The target is a SnoaL-like protein from Microbacteriaceae.

Target sequence: MEYEQVRELLLQQWTYTGGPNESKASELYHDDVVLEFPQSDEWFQGKINQQGWRERYPAKLDFQPQEIRGSGDLWVAEGLLSYDGGEPLHYVKILEFRGDKVARETLYFADSFPAPQWRQPWAAKGPRPKRQHDLPEHVMGGN

Starting minibinder: NPRRRYTDAELERLIREAMPKISESRLRFLLRQYRESAWFRRKVNIAIEFGPEILALFLANYS

Here is the predicted structure of the unmutated complex.
């Protein structure tokens, strides 16, 4: 997989997530995809199975991709997850491709928290350095 | 900026640039959704950052 191919798949998934055509958000998956959630010790077999529980999810989700990196069949997407447009938390998706579709996805979540005051003297000021392969539309720095 | 609130005038301009043939009734509906739905507002703000092509795609598939 190339960066632009992965980018387009994730933007398509983003476009349809939480909306009336939610099933289109799973088109990047193989029919036999394995979806893992290590924090809850859960895994789900198959795209139809994943679509089934997503249809019943009790909130409107938004997985906003911010950064994508990887090569070949192994990619990592980082971004923000929000429920019903609320305060976001962080996510990491590990994507394992077989050809041009995802065969396995592992998903981690992390809450946001305030920067601890005790270590402020060591923290850098200003924006993070750009990554070598960052594109402006994927680094959701906004204004 | 995903947390920014665009004014009706700013949104109308951006939406018409992305969807030049949009009907007045459709535009009014979208402006109302932007005021009333935090989820929709966040999606629109993100779509604006991605550009007019993504904004048009999202809005065309929003019911």
């Amino acid at each position: 997989m190339e960066y632009e191919q992965v980018r387009e798949l994730l933007l398509q998934q983003w476009t349809y997530t939480g909306g009336p055509n939610e099933s289109k958000a799973s088109e990047l998956y193989h029919d036999d995809v394995v979806l893992e959630f290590p924090q809850s010790d859960e895994w789900f077999q198959g795209k139809i199975n994943q679509q089934g529980w997503r249809e019943r999810y009790p909130a409107k989700l938004d997985f906003q991709p911010q950064e994508i990196r990887g090569s070949g069949d192994l990619w990592v997407a980082e971004g923000l997850l929000s429920y019903d447009g609320g305060e976001p938390l962080h996510y990491v998706k590990i994507l394992e491709f077989r050809g041009d579709k995802v065969a396995r996805e592992t998903l981690y979540f992390a809450d946001s928290f305030p920067a601890p005051q005790w270590r402020q003297p060591w923290a850098a000021k200003g924006p993070r350095p750009k990554r070598q392969h960052d594109l402006p539309e994927h680094v959701m720095g906004g204004n | 900026n995903p947390r920014r609130r665009y004014t009706d005038a700013e949104l109308e301009r951006l939406i018409r640039e992305a969807m030049p043939k949009i009907s007045e009734s459709r535009l009014r509906f979208l402006l109302r959704q932007y005021r009333e739905s935090a989820w929709f507002r966040r999606k629109v703000n993100i779509a604006i950052e991605f550009g007019p092509e993504i904004l048009a795609l999202f809005l065309a598939n929003y019911s």

Every structure and binding effect here comes from computation, and none has been measured.

## Mutant 1: position 46

We begin with I to L at position 46, in the binder's third helix, where isoleucine rests against the target's W14 and Q64. Computed binding goes down, and the starting design remains the incumbent. The mutant cannot be placed reliably on the target. Leucine is the same size but branches farther from the backbone, so its shape may fit this spot less well.

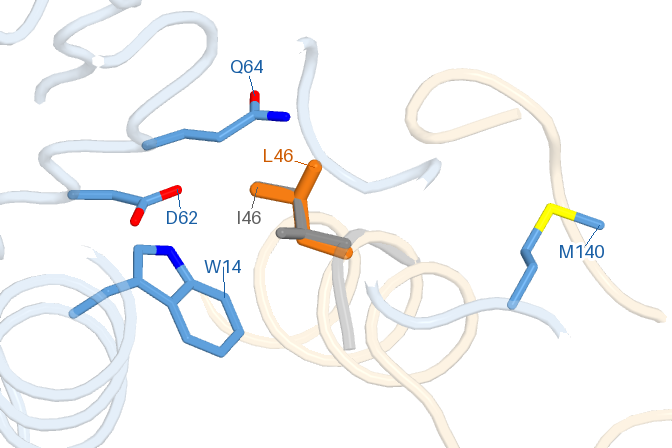
I to L at position 46 near the target's W14 and Q64, with the old side chain gray, the new one orange and target residues blue. Each close-up shows one of several predicted models, with close polar atoms joined by dashes; the text follows the consensus of the predictions, so the two can differ.

## Mutant 2: position 43

Next comes K to M at position 43, on the same helix. This lysine hydrogen-bonds to the target's backbone at W14 and T17, lies against W14 and D62, and forms a salt bridge with D62. The mutation is predicted to impair binding severely, and we drop it. No dependable complex emerges. Methionine keeps a long, flexible chain but lacks the charged amino group, which suggests that the polar contacts matter.

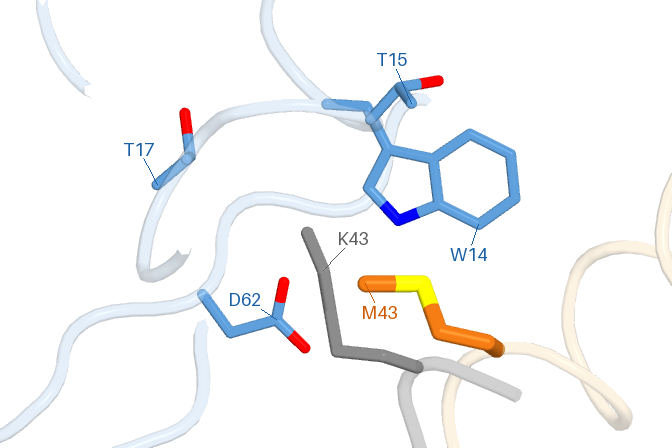
K to M at position 43, beside the target's W14, T17 and D62.

## Mutant 3: positions 49, 58 and 61

Now we combine E to N at position 49, F to T at position 58 and N to M at position 61. The first two old residues only graze the target, at G142 and T15 respectively, while N61, in the binder's fourth helix, meets the target's Y16. Computed binding falls sharply, so the incumbent stays. The mutant's placement is uncertain, and such modest original contacts do not explain the loss.

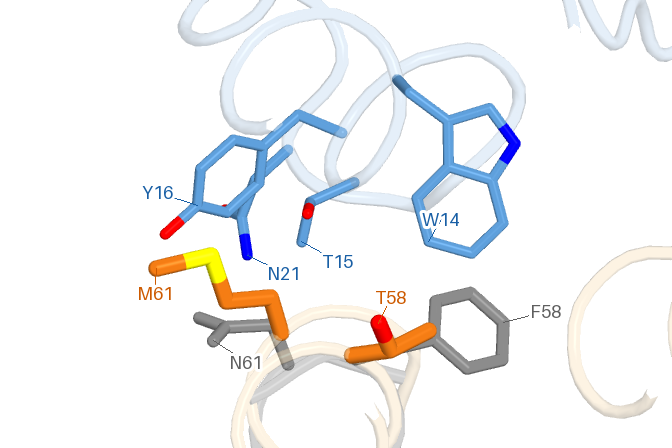
N to M at position 61 and F to T at position 58, overlaid on the earlier pose near the target's T15 and Y16.

## Mutant 4: positions 43 and 50

Take K to A at position 43 with F to V at position 50. The lysine reaches the target's W14, T17 and D62, and the phenylalanine sits against its L11, W14 and M140. This pair is expected to hurt badly and is discarded. There is no trustworthy model of the complex. Losing lysine could be enough, as mutant 2 suggests, though valine also offers less hydrophobic surface than phenylalanine.

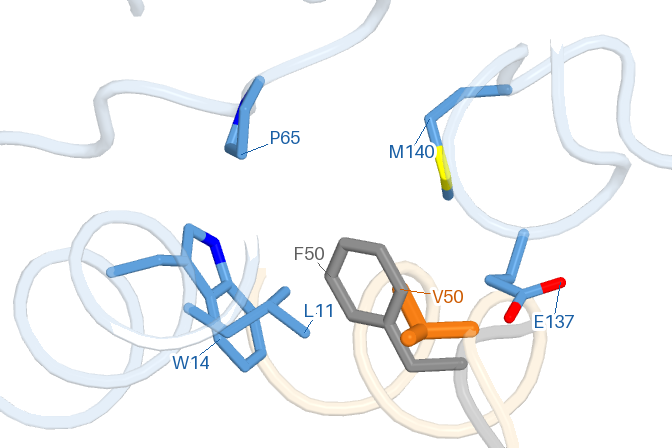
F to V at position 50, overlaid on the earlier pose near the target's L11, W14 and M140.

## Mutant 5: positions 38 and 54

Here we have A to K at position 38 and I to W at position 54. The alanine touches the target's loop residue G85, and the isoleucine, in the fourth helix, touches its W14. Computed binding goes up, and both mutations enter the incumbent. K38 still meets G85, while W54 lies along the target's helix at E8, L11 and Q12. The binder's F50 loses contact with M140. The broad indole ring plausibly covers that helix better, although this pair alone cannot assign credit.

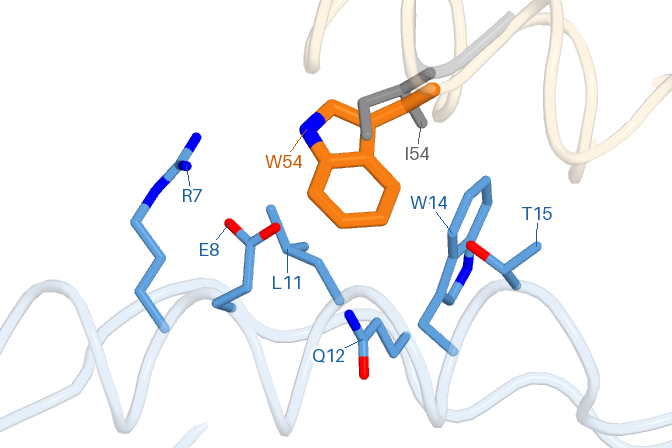
I to W at position 54, with the target's E8, L11, Q12 and W14.

## Mutant 6: positions 42, 43 and 57

This mutant carries R to I at position 42, K to F at position 43 and L to R at position 57. R42 and K43 both form salt bridges with the target's D62, R42 also hydrogen-bonds to its Q64 and S82, and L57 leans on its T15. The combination is predicted to impair binding greatly, and we set it aside. No clear binding arrangement is found. Stripping D62 of its positive partners is a likely cause.

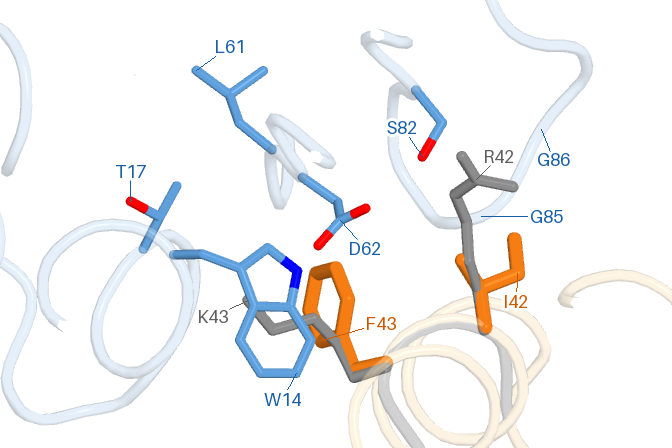
K to F at position 43 and R to I at position 42, overlaid on the earlier pose near the target's W14, D62 and S82.

## Mutant 7: position 46

Consider I to A at position 46, where isoleucine contacts the target's W14 and Q64. Computed binding goes up substantially, giving us a new incumbent. Alanine keeps both contacts, but the binder's R42 rearranges. Its side chain gives up the bonds to D62, Q64 and S82 and hydrogen-bonds to the backbone of G85, while its own backbone bonds to Q64. Together with the leucine result, this suggests a tight space where a small residue lets the helix settle closer.

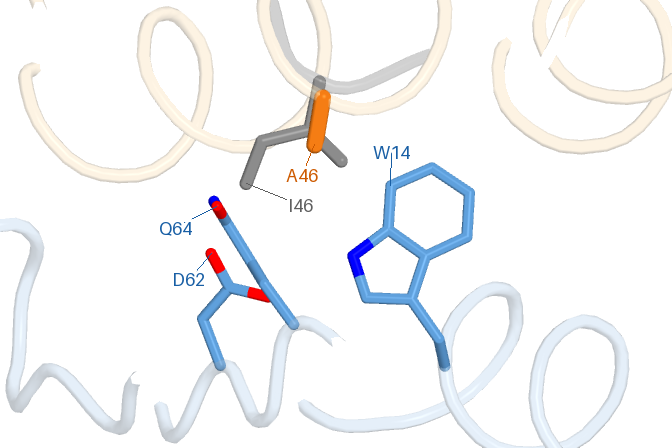
I to A at position 46, near the target's W14, D62 and Q64.

## Mutant 8: position 38

We now make K to A at position 38, restoring the original residue where lysine touches the target's G85. Computed binding hardly moves, and the incumbent keeps K38. Alanine makes the same contact. Lysine's length and charge therefore seem dispensable, which points to W54 as the probable source of the gain in mutant 5.

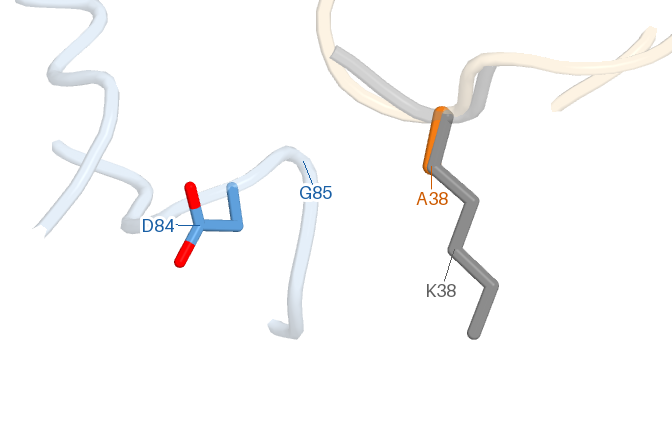
K to A at position 38, beside the target's D84 and G85.

## Mutant 9: positions 1, 38 and 44

The mutations are N to M at position 1, K to P at position 38 and V to A at position 44. Of the old residues, only K38 has a steady target contact, with G85. The set is expected to hurt and is not kept. P38 still touches G85, and A44 stays off the target. The binder gains hydrogen bonds from M1's backbone to E87 and from N61 to N21, but loses R3's salt bridge with E87 and R42's backbone bond to Q64. Proline may disturb the third helix, though its effect is not isolated.

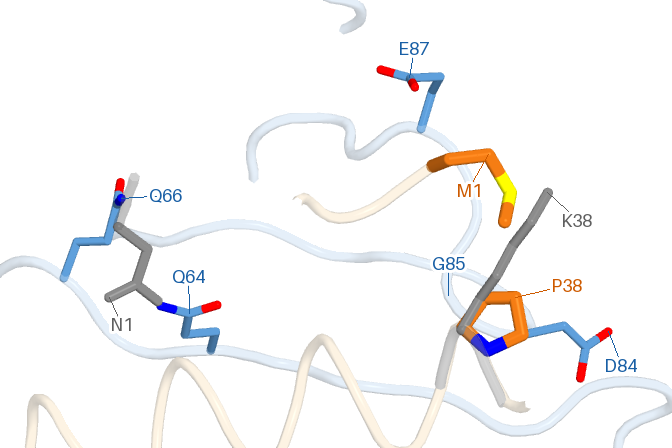
K to P at position 38 and N to M at position 1, with the target's Q64, G85 and E87.

## Mutant 10: positions 54, 57 and 61

Along the fourth helix, we try W to Y at position 54, L to N at position 57 and N to M at position 61. W54 covers the target's E8, L11 and Q12, L57 meets its T15, and N61 its Y16. Down goes computed binding, by a wide margin, and the incumbent holds. The complex cannot be modelled with confidence. A smaller ring and the loss of leucine may together thin the hydrophobic contact.

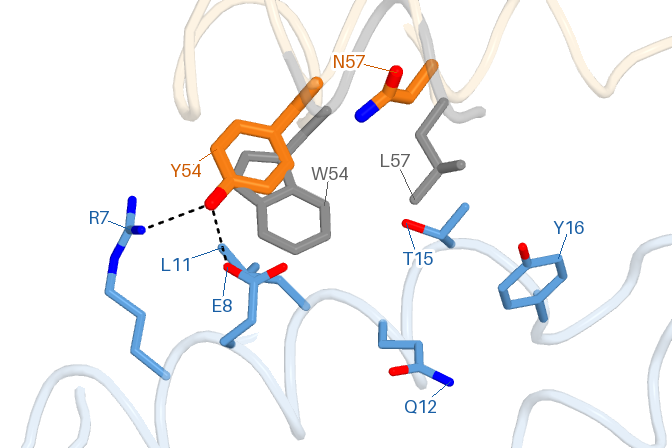
W to Y at position 54 and L to N at position 57, near the target's E8, L11, Q12 and T15.

## Mutant 11: positions 42, 50 and 57

Next are R to Q at position 42, F to Y at position 50 and L to K at position 57. R42 hydrogen-bonds to the target's backbone at G85 and G86, F50 lies against its L11 and W14, and L57 touches its T15. Through their own backbones, R42 bonds to the target's Q64 and F50 to its R7.

The trio is predicted to improve binding and becomes the incumbent. Q42 keeps arginine's contacts and adds a hydrogen bond to S82. Y50 keeps phenylalanine's and bonds to the backbone of P65, presumably through its hydroxyl. K57 only brushes T15. The added hydrogen bonds may explain the gain, but no single mutation can claim it.

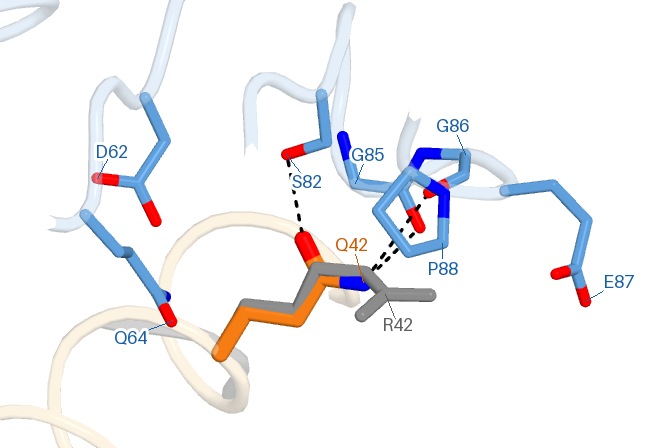
R to Q at position 42, with the target's Q64, S82, G85 and G86.

## Mutant 12: positions 38 and 61

We pair K to T at position 38 with N to V at position 61, where the old residues touch the target's G85 and Y16 respectively. Computed binding is essentially unchanged, so neither is adopted. Both contacts persist, although the binder's W39 loses touch with G19. Apparently these positions need neither a charge nor an amide.

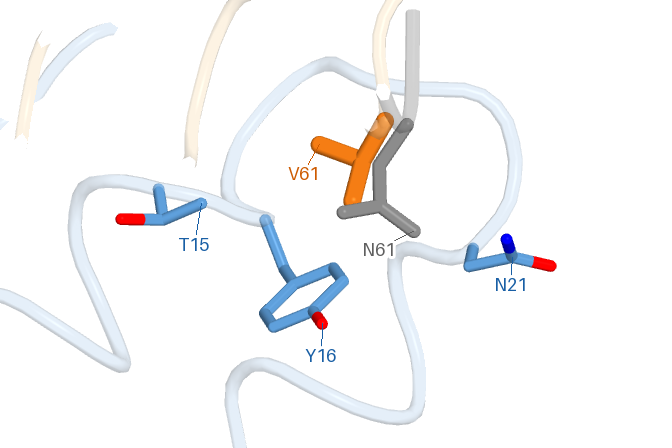
N to V at position 61, near the target's T15, Y16 and N21.

## Mutant 13: positions 43, 50 and 54

Now take K to R at position 43, Y to S at position 50 and W to N at position 54. K43 engages the target's W14, T17 and D62, while the two aromatic residues cover its helix around L11. These mutations are expected to hurt considerably, and we leave them behind. The mutant finds no convincing position on the target. Removing both rings probably costs much of the contact surface, so we cannot tell whether arginine alone could replace lysine.

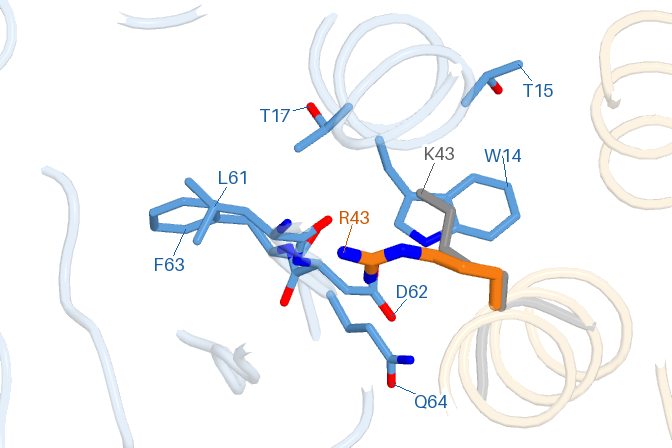
K to R at position 43, overlaid on the earlier pose near the target's W14, T17 and D62.

## Mutant 14: positions 42, 43 and 57

This time it is Q to P at position 42, K to L at position 43 and K to D at position 57. Q42 bonds to the target's Q64, S82, G85 and G86, K43 to its W14, T17 and D62, and K57 just skims its T15. A steep drop in computed binding follows, and the incumbent stands. No reliable complex is obtained. Leucine cannot supply lysine's polar contacts, and proline may also distort the helix.

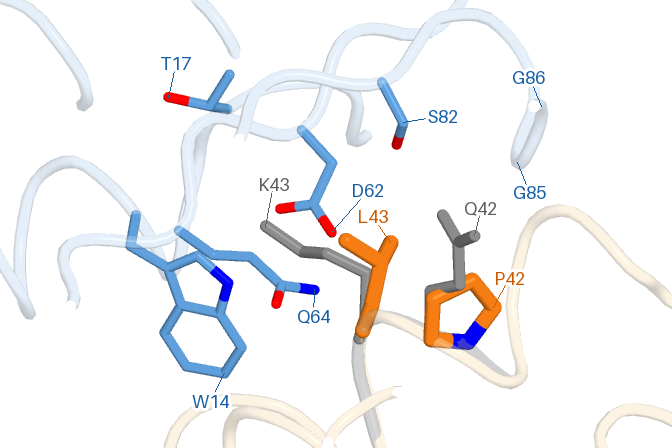
K to L at position 43 and Q to P at position 42, overlaid on the earlier pose near the target's W14, D62, Q64 and S82.

## Mutant 15: position 42

Here is Q to Y at position 42 on its own, where glutamine's side chain hydrogen-bonds to the target's S82, G85 and G86. The mutation is predicted to make little difference, and Q42 stays. Tyrosine loses those bonds but still touches G85 and keeps the backbone bond to Q64. Meanwhile, the binder's R3 picks up hydrogen bonds to the backbone of G85 and G86, which may compensate.

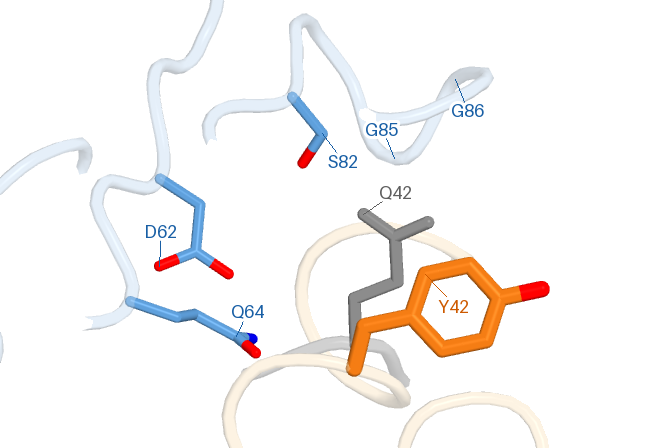
Q to Y at position 42, beside the target's Q64, S82, G85 and G86.

## Mutant 16: position 38

We try K to H at position 38, where lysine rests on the target's G85. Computed binding holds level, and the incumbent is retained. Histidine also touches G85, and the binder's Q42 gains a contact with D62. Glycine offers no side chain to complement, which may be why alanine, threonine, lysine and histidine fare alike.

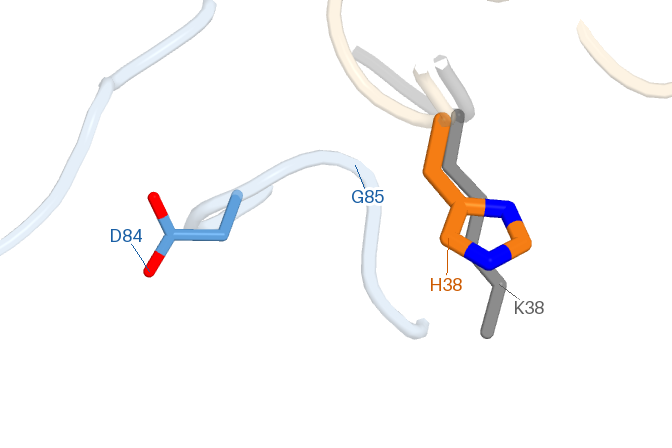
K to H at position 38, near the target's D84 and G85.

## Mutant 17: positions 54 and 57

Consider W to K at position 54 with K to R at position 57. W54 spans the target's E8, L11 and Q12, and K57 makes only glancing contact with its T15. The pair is predicted to impair binding heavily and is rejected. Where the mutant would sit is unclear. Since the mutation at 57 conserves charge at a marginal contact, the lost tryptophan is the likelier cause.

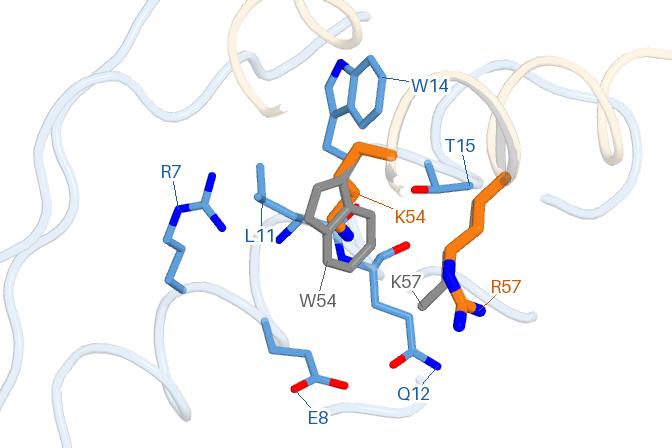
W to K at position 54 and K to R at position 57, overlaid on the earlier pose near the target's E8, L11, Q12 and T15.

## What the predictions favor

The best design overall is mutant 11, whose computed binding is far above that of the start. It carries K38, Q42, A46, Y50, W54 and K57.

Final sequence: NPRRRYTDAELERLIREAMPKISESRLRFLLRQYRESKWFRQKVNAAIEYGPEWLAKFLANYS

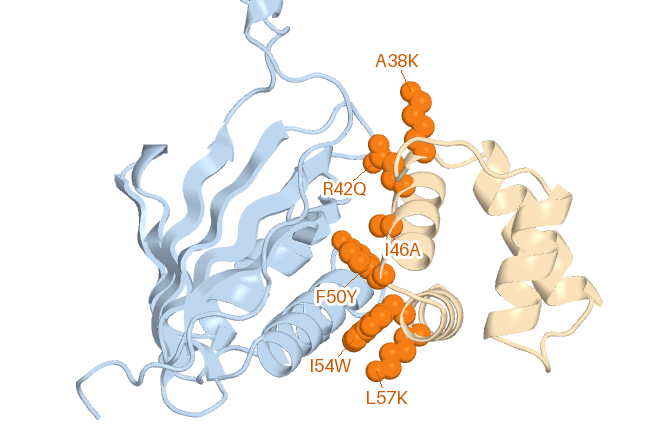
The whole final complex, with the target pale blue, the binder pale orange and the side chains that differ from the start as orange spheres.

The predictions favor a binder built around the target's W14. They call for lysine at binder position 43, pairing with D62 and the nearby backbone, and a small residue at 46, where alanine fares far better than isoleucine or leucine. They also favor aromatic rings over the target's helix, with tyrosine at 50 and tryptophan at 54. The binder's W39, A47 and R3 contact the target too, but were never varied.

There is more freedom at 42, where glutamine and tyrosine serve about equally beside the target's G85 loop, and at 38 and 61. The things to avoid are an uncharged residue at 43, bulk at 46 and, on the evidence of combined mutations only, smaller side chains at 50 and 54 or proline in the third helix.